Antibody Design Against a Cyanobacterial Restriction Endonuclease Domain-Containing Protein

How can an antibody cover nonpolar side chains without stranding the charges that lie among them? That is the problem posed by this site on a restriction endonuclease domain-containing protein from unclassified Cyanobacteriota, where a helix of mixed character lies between a pair of strands and an acidic tail. Every structure and binding outcome described here is the prediction of a computer model, not a measurement.

Target sequence, possibly one domain of the protein: MIPENLLNQAARWGFRYEVDKCGMTSIYSNNPDDRWKLELVSDRWILKINEIPQINFVSTEALQFLERQWLQNKTNNSGETDTE

Starting antibody Fv: VH: EVQLVQSGAEVKKPGESLKISCKGSGYNFTSQWTGWVRQMPGKGLEWMGIILPDDSDTRYSPSFQGQVTISADKSISTAYLQWSSLKASDTAMYYCARLRFPYGRFDFWGQGTLVTVSS VL: DIQMTQSPSSLSASVGDRVTITCRASQSIINELNWYQQKPGKAPKLLIYAASSLQSGVPSRFSGSGSGTDFTLTISSLQPEDFATYYCQQGLFLPLTFGQGTKVEVK

The two are predicted to dock like this:
Amino acid sequence: MIPENLLNQAARWGFRYEVDKCGMTSIYSNNPDDRWKLELVSDRWILKINEIPQINFVSTEALQFLERQWLQNKTNNSGETDTE
Amino acid sequence: EVQLVQSGAEVKKPGESLKISCKGSGYNFTSQWTGWVRQMPGKGLEWMGIILPDDSDTRYSPSFQGQVTISADKSISTAYLQWSSLKASDTAMYYCARLRFPYGRFDFWGQGTLVTVSS
Amino acid sequence: DIQMTQSPSSLSASVGDRVTITCRASQSIINELNWYQQKPGKAPKLLIYAASSLQSGVPSRFSGSGSGTDFTLTISSLQPEDFATYYCQQGLFLPLTFGQGTKVEVK
């Protein structure tokens, strides 16, 4: 998968990405409470939480992770009580 | 209290249409994901899909994409699961459940709707 | 898709036994593993979420552990009401997927 297609989809979901001077690509949550990022290393996306590597994703898995985060963000009023 | 109440059992013939319902109460139904889960007789649980009633955003399991329609009517806090043409293999128990984030967990479940499709 | 494999598929136990059920994910799901109990003719009930967090109203004899790909549900002292089928489920990826279930039967 071409990294550009993944980055375009991430941007459509509202995630930010950066490409540094060395060509290193990172994707960040747009939710300030999230502590994850995805870093592209060679042909793998490394999921890090608080800078600790968790999972090495192929591009399709990285898209699936991002989709799940986007779904979570749409309901991020979970602090609302369940009683009324 | 949080409750999901499903429509009653259905006995149908192959080729007939069906729409079953799930009414949520005791929480903000429109802002929470509602999921549908199938359980075939004597089998395990299968995720079918989820809907966010607020904007009708719907996601299907690949196994059910094109086989069913998930919809919601937020004015009456009700989600629906619908078939245009039932098959005998659709005979199963169908649950609705509230999907919570983080952790993608189903914290409250409807009582189930038994659908029987036989000629 | 993430395959969730439970072991054993069934077991026989007596009241008071310590029961252990395992769940393996086909790839890491970090800690996004949930456990459900289902009694015959009833809807599933959430027991454990986030691998080890006990859902409100669930007895403390239930506990969960694990991370990554290997997870365990433990019932420290089996009670008569605990004879049921137990399911694990991952919540990190769509499609959401369940294990095939573990039936805990009276010995």
């Amino acid at each position: 998968m071409i990294p550009e297609n993944l980055l375009n989809q991430a941007a459509r979901w509202g995630f930010r990405y950066e490409v540094d001077k060395c060509g290193m690509t990172s994707i960040y949550s747009n939710n300030p409470d999230d502590r994850w990022k995805l870093e592209l290393v060679s042909d793998r996306w490394i999921l890090k939480i608080n800078e600790i590597p968790q999972i090495n994703f192929v591009s399709t898995e990285a898209l699936q992770f991002l989709e799940r985060q986007w779904l979570q963000n749409k309901t991020n009023n979970s602090g609302e009580t369940d009683t009324e | 209290e949080v409750q999901l109440v499903q429509s009653g059992a259905e006995v149908k013939k192959p080729g007939e249409s069906l729409k079953i319902s799930c009414k949520g109460s005791g929480y903000n139904f429109t802002s929470q994901w509602t999921g549908w889960v199938r359980q075939m007789p004597g089998k395990g649980l299968e995720w079918m899909g989820i809907i966010l009633p607020d904007d009708s955003d719907t996601r299907y399991s690949p196994s059910f994409q094109g086989q069913v329609t998930i919809s919601a009517d937020k004015s009456i806090s009700t989600a629906y699961l619908q078939w245009s043409s039932l098959k005998a293999s659709d005979t199963a128990m169908y649950y609705c459940a509230r999907l919570r984030f983080p952790y993608g967990r189903f914290d409250f479940w409807g009582q189930g709707t038994l659908v029987t499709v036989s000629s | 898709d993430i395959q969730m494999t439970q072991s054993p598929s069934s077991l026989s136990a007596s009241v008071g036994d310590r029961v252990t059920i395992t769940c393996r994910a086909s790839q890491s799901i970090i800690n996004e593993l949930n456990w459900y109990q289902q009694k015959p003719g009833k809807a599933p009930k959430l027991l454990i979420y986030a691998a080890s967090s006990l859902q409100s109203g669930v007895p403390s004899r239930f506990s969960g552990s694990g991370s990554g790909t290997d997870f365990t549900l433990t019932i420290s002292s089996l009670q008569p009401e605990d004879f049921a089928t137990y399911y694990c489920q991952q919540g990190l990826f769509l499609p959401l997927t369940f294990g095939q279930g573990t039936k805990v039967e009276v010995k």

Numbering is sequential along each chain rather than following an antibody convention. Binder residues are marked VH or VL, and unmarked residues belong to the target.

In the starting model, VH W33, VH F101 and VL L94 gather around L71 on the helix. VH D55 and VH D57 form salt bridges with K74, as do VH R59 with E67, VL E32 with R68 and VH R100 with D82. VL S28 and VL I30 rest against I55 on a strand. Each variant is made from, and compared with, the incumbent, meaning the best design so far.

1. What follows from VH F101→R / VL L94→W, in CDR-H3 and CDR-L3? The pair is predicted to destabilize the complex severely, and the starting design remains the incumbent. Originally VH F101 lies against R68, L71 and Q72, with VL L94 also touching L71, but the variant cannot be placed reliably. A positive charge near R68 could be unfavorable, as could a bulky indole beside L71, and the two effects cannot be separated here.

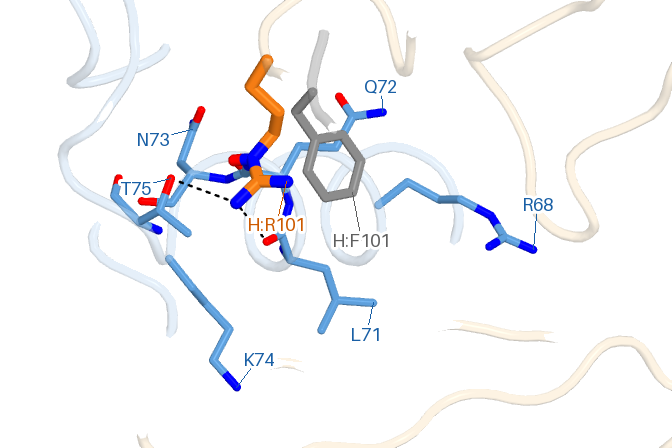
VH F101→R near R68, L71 and Q72, with the old side chain in gray, the new one in orange and target residues in blue. Only one of the repeated predictions is pictured each time, with dashes for its possible hydrogen bonds; the description keeps to bonds found in a majority of the models.

2. How does VH F101→L fare alone? Computed binding goes down sharply, so the substitution is dropped. Leucine keeps the position nonpolar but offers less surface than the ring that covers R68, L71 and Q72. In this background that may leave too little to anchor the antibody, though the model gives no dependable arrangement to inspect.

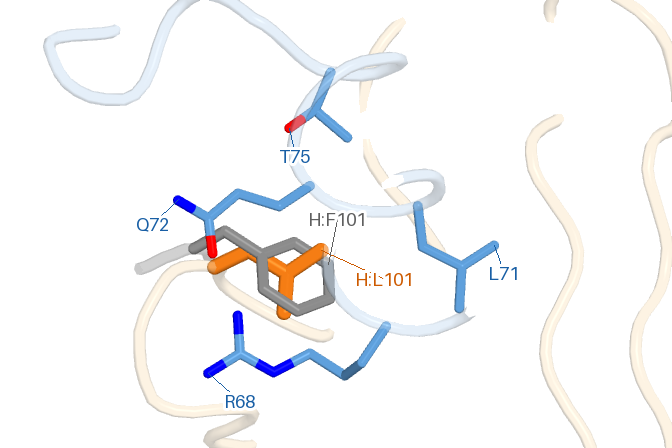
VH F101→L with R68, L71, Q72 and T75.

3. What about VH Q32→R / VH F101→L / VL L92→F, which also involves CDR-H1 and CDR-L3? This combination is expected to enhance affinity and becomes the incumbent. VH Q32 hydrogen-bonds to N77, whereas the arginine reaches the acidic tail, lying along E80 and pairing with D82. VL F92 keeps the leucine's contact with F65 and adds I55 and F57, though the backbone hydrogen bond to R68 goes. VH L101 still touches L71 and Q72. Since that leucine does poorly alone, its companions probably compensate for it, through charge pairing, wider nonpolar contact or both.

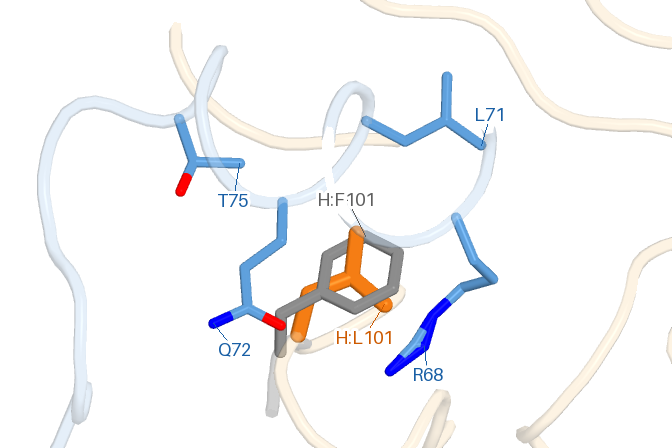
VH F101→L beside R68, L71, Q72 and T75.

4. How does the complex respond to VH R32→H / VL I30→F / VL F92→L? The predicted effect is strongly negative, and none of the substitutions is kept. In the incumbent, VH R32 engages the tail, VL I30 in CDR-L1 meets I49, Q54 and I55, and VL F92 covers I55, F57 and F65. The variant has no trustworthy binding geometry, and with both ends of the interface altered, no single substitution can be blamed.

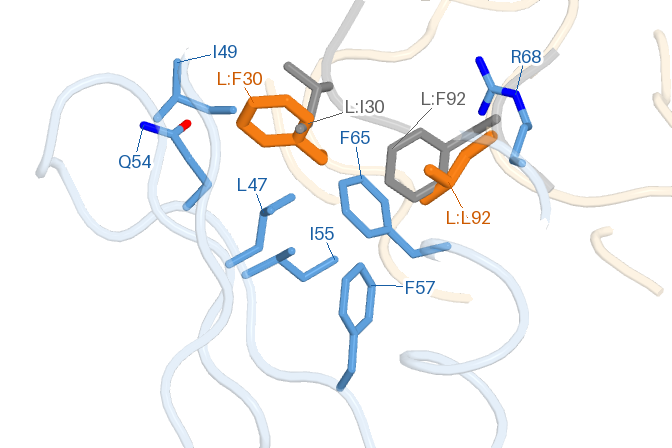
VL I30→F / VL F92→L among I49, Q54, I55, F57 and F65.

5. And VH R32→H by itself? It is expected to reduce affinity, so arginine stays. Histidine makes no lasting contact where arginine meets E80 and D82, and VH F108 also loses touch with E84. Shorter and mostly uncharged at neutral pH, histidine seems poorly equipped to hold an acidic tail. The loss is milder than in variant 4, suggesting that the VL substitutions there add a cost of their own.

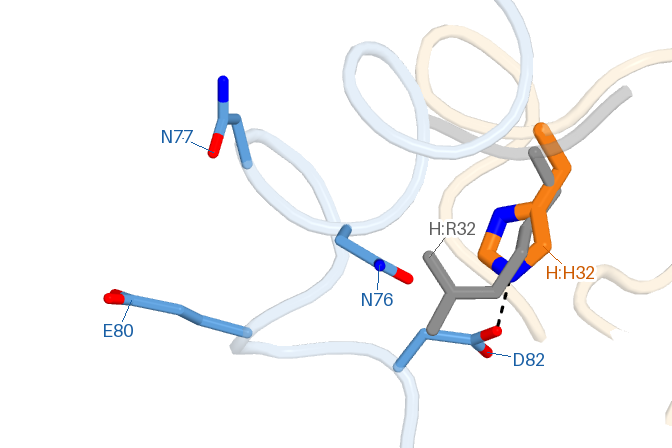
VH R32→H with N76, N77, E80 and D82.

6. What does VH L52→F do in CDR-H2? It is predicted to stabilize the complex and is carried forward. Both side chains lie against K74, and with phenylalanine present VH W33 contacts that lysine too. Aromatic faces suit lysine's hydrocarbon stem and can attract its charge, which plausibly explains the gain.

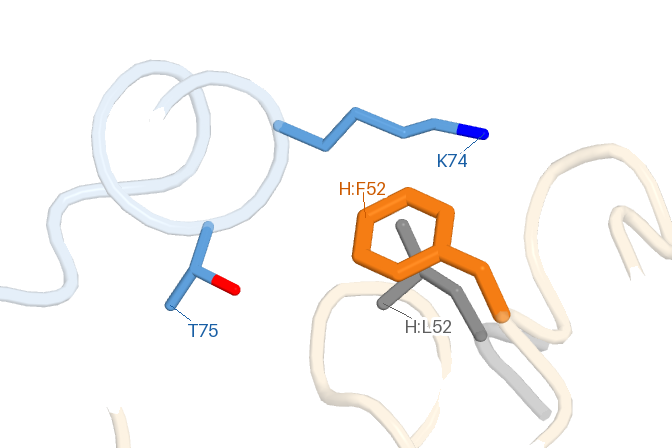
VH L52→F next to K74 and T75.

7. Where does VL F92→H lead? Computed binding falls steeply, and the incumbent stands. Phenylalanine sits on the nonpolar patch of I55, F57 and F65, while the histidine variant finds no convincing position on the target. Ring shape alone appears insufficient, probably because burying histidine's polar nitrogens is costly.

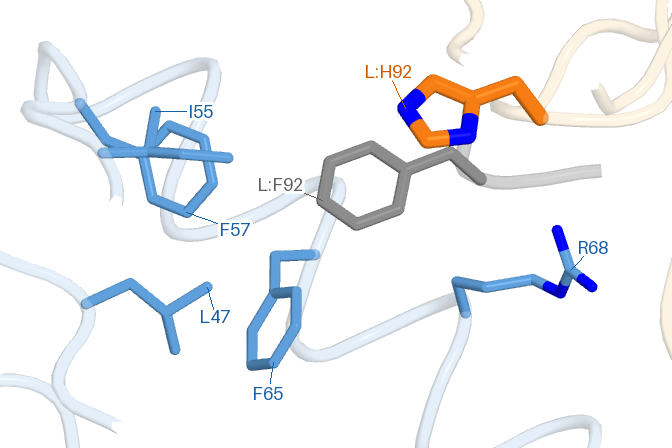
VL F92→H with I55, F57, F65 and R68.

8. What is the result of VL I30→L / VL G91→I / VL P95→R? A large loss of affinity is expected, and the set is discarded. In the incumbent, VL I30 touches Q54 and I55, the backbone of VL G91 hydrogen-bonds to R68, and VL P95 has no persistent target contact. The variant's placement is too uncertain to read. Replacing glycine and proline could reshape CDR-L3, but that is only an inference.

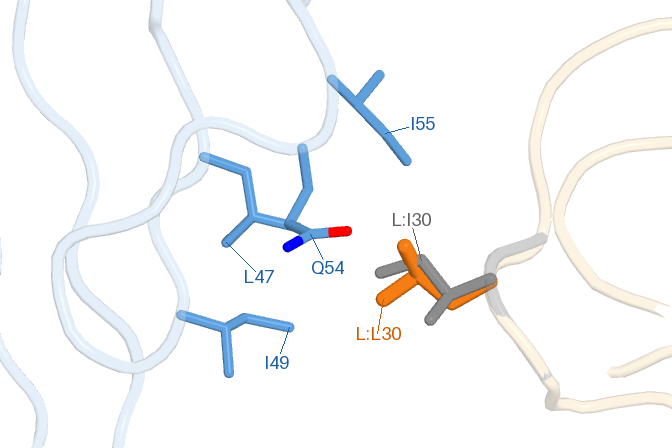
VL I30→L near L47, I49, Q54 and I55, with the variant overlaid on the earlier design's pose.

9. How does CDR-H2 take VH D55→E / VH R59→F? The pair is predicted to destabilize the complex greatly and is not adopted. VH D55 normally pairs with K74, while VH R59 pairs with E67 and leans on W70. No reliable complex emerges for the variant. Phenylalanine would leave E67 without its polar partner, and the longer acid might meet K74 less well, so either could contribute.

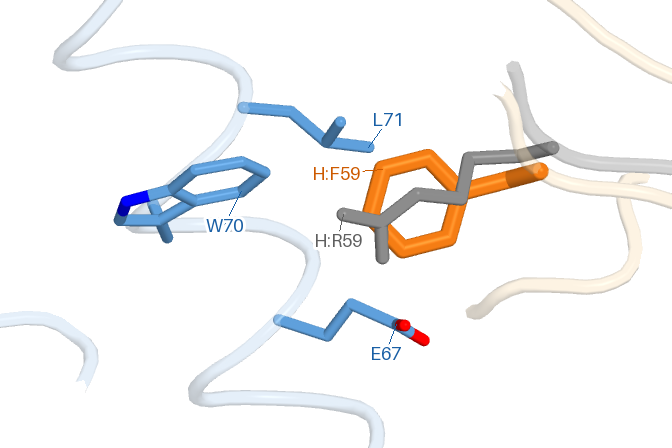
VH R59→F with E67, W70 and L71.

10. What happens with VL L94→Y? The predicted effect is heavily negative, leaving the incumbent unchanged. The leucine touches L71 and makes a backbone hydrogen bond to Q64, but the tyrosine variant cannot be positioned with confidence. Together with the tryptophan in variant 1, this suggests too little room against the helix for a large ring.

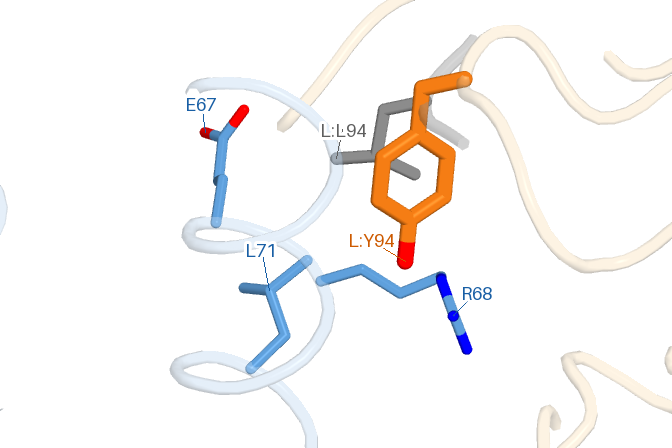
VL L94→Y beside E67, R68 and L71.

11. What comes of VH D57→E / VL S28→L / VL I30→R? Computed binding goes up, giving a new incumbent. VH E57 lies along W70 and K74, although the aspartate's salt bridge is not evident in this model. VL L28 offers I55 a more nonpolar neighbor than serine does. VL R30 keeps the contact with I55, reaches I49 and hydrogen-bonds to Q54, a fitting use of a long stem with a polar tip. VH W33, VH I50 and VL L94 also gain helix contacts, so the credit belongs to the set as a whole.

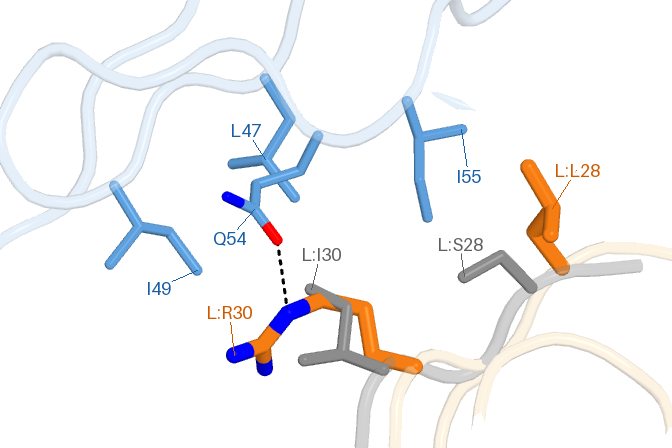
VL I30→R / VL S28→L with L47, I49, Q54 and I55.

12. How does VH I50→L / VH L101→R compare? It is expected to reduce affinity drastically, and both substitutions are rejected. In the incumbent, VH I50 of CDR-H2 touches L71, and VH L101 lies against R68, L71 and Q72. The variant yields no credible arrangement. As in variant 1, arginine at VH 101 would bring charge to a nonpolar contact near R68, but again it is not tested alone.

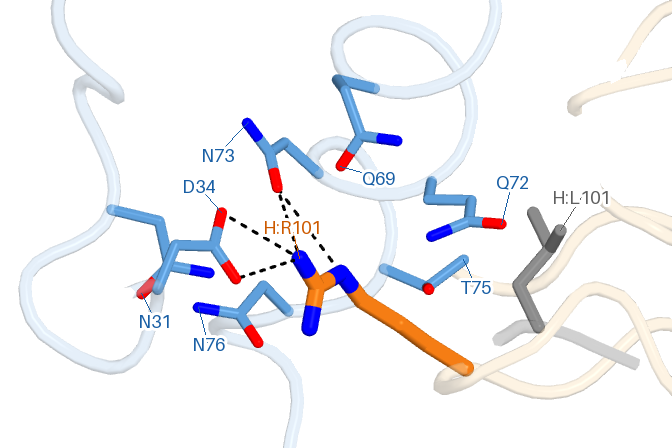
VH L101→R with Q69, Q72, N73, T75 and N76.

13. What is the effect of VL R30→Y? The predicted effect is negative, so arginine is retained. Tyrosine touches only I55, giving up I49 and the hydrogen bond to Q54. VL L28 loses I55, and R68 loses both VH L101 and its hydrogen bond to VL G91, while gaining VL F92. The rigid ring seems to shift the neighboring contacts in a way the flexible arginine does not.

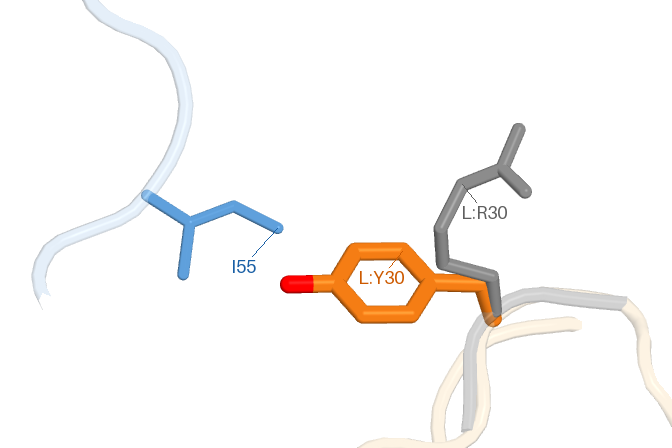
VL R30→Y beside I55, with the old binder overlaid on the new pose.

14. What does VH R59→S / VL L94→V bring? The pair is predicted to stabilize the complex and takes over as incumbent. Serine replaces the salt bridge to E67 with a hydrogen bond and gives up W70. Valine keeps a backbone hydrogen bond to Q64 and the contacts with E67 and L71, and adds R68. VL D1, in the framework, and VL Q27 gain hydrogen bonds to Q64 and E61 respectively. Smaller side chains may let the antibody settle closer to the helix, though neither substitution is isolated.

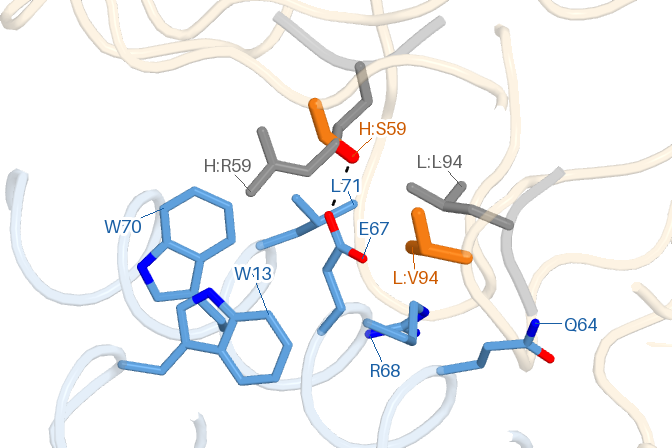
VL L94→V / VH R59→S with Q64, E67, R68, W70 and L71.

15. How does VH S59→M / VH D107→S / VL L28→F turn out? Computed binding goes down, and the incumbent is kept. Methionine trades the hydrogen bond to E67 for packing against E67, W70 and L71. Serine removes a like charge near E84 in CDR-H3 but only grazes that residue. VL F28 spreads from I55 onto L47 and Q54, while VL F92 loses I55 and F57, and VL P95 loses Q64. Those losses may outweigh the additions, which include a salt bridge from VL R30 to D34, but the contacts do not single out a cause.

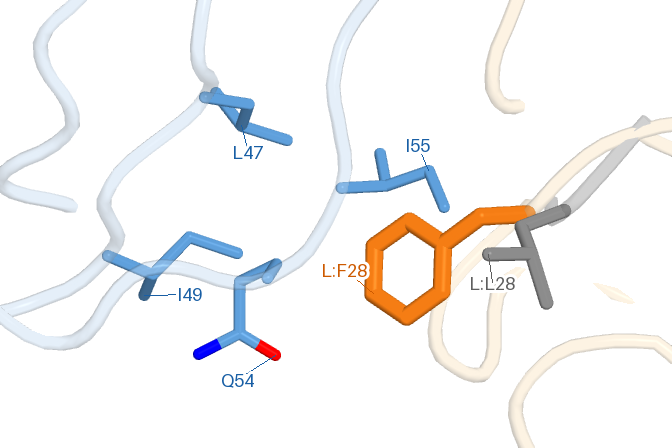
VL L28→F with L47, I49, Q54 and I55.

The best design overall is variant 14, predicted to bind far better than the start. It carries VH Q32→R / L52→F / D57→E / R59→S / F101→L and VL S28→L / I30→R / L92→F / L94→V.

Final sequence: VH: EVQLVQSGAEVKKPGESLKISCKGSGYNFTSRWTGWVRQMPGKGLEWMGIIFPDDSETSYSPSFQGQVTISADKSISTAYLQWSSLKASDTAMYYCARLRLPYGRFDFWGQGTLVTVSS VL: DIQMTQSPSSLSASVGDRVTITCRASQLIRNELNWYQQKPGKAPKLLIYAASSLQSGVPSRFSGSGSGTDFTLTISSLQPEDFATYYCQQGFFVPLTFGQGTKVEVK

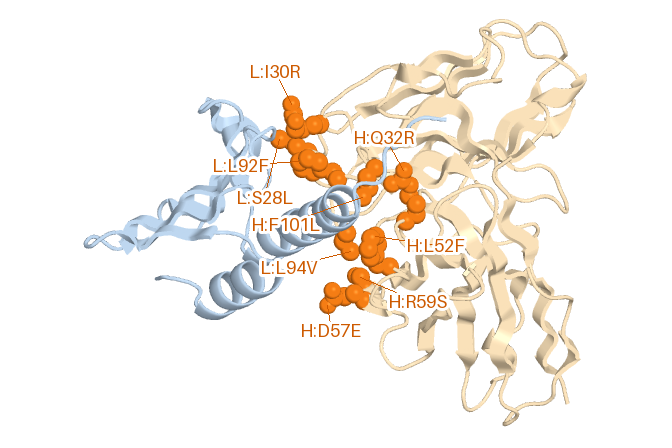
The whole final complex, with the target in pale blue, the binder in pale orange and side chains that differ from the start as orange spheres.

What, then, does this target want? Along the helix, the predictions favor nonpolar cover for L71 from VH W33, VH I50, VH L101 and a compact VL V94. They favor an aromatic ring at VH 52 against K74, with acids at VH 55 and VH 57, both paired with that lysine in the final model. E67 is met by a small polar residue at VH 59, and R68 by VL E32 and the backbone of VL G91. For the acidic tail they favor arginine at VH 32, supported by VH R98 and VH R100. On the strand side they favor phenylalanine at VL 92 over I55, F57 and F65, alongside VL F93, with leucine at VL 28 and a long, flexible arginine at VL 30.

The predictions argue against histidine at VH 32 or VL 92 and tyrosine at VL 30 or VL 94. Arginine at VH 101, nonpolar residues at VH 59 and replacement of VL G91 or VL P95 are also suspect, though seen only in combinations. Leucine at VH 101 is favored only in company, so it is best kept together with VH R32 and VL F92.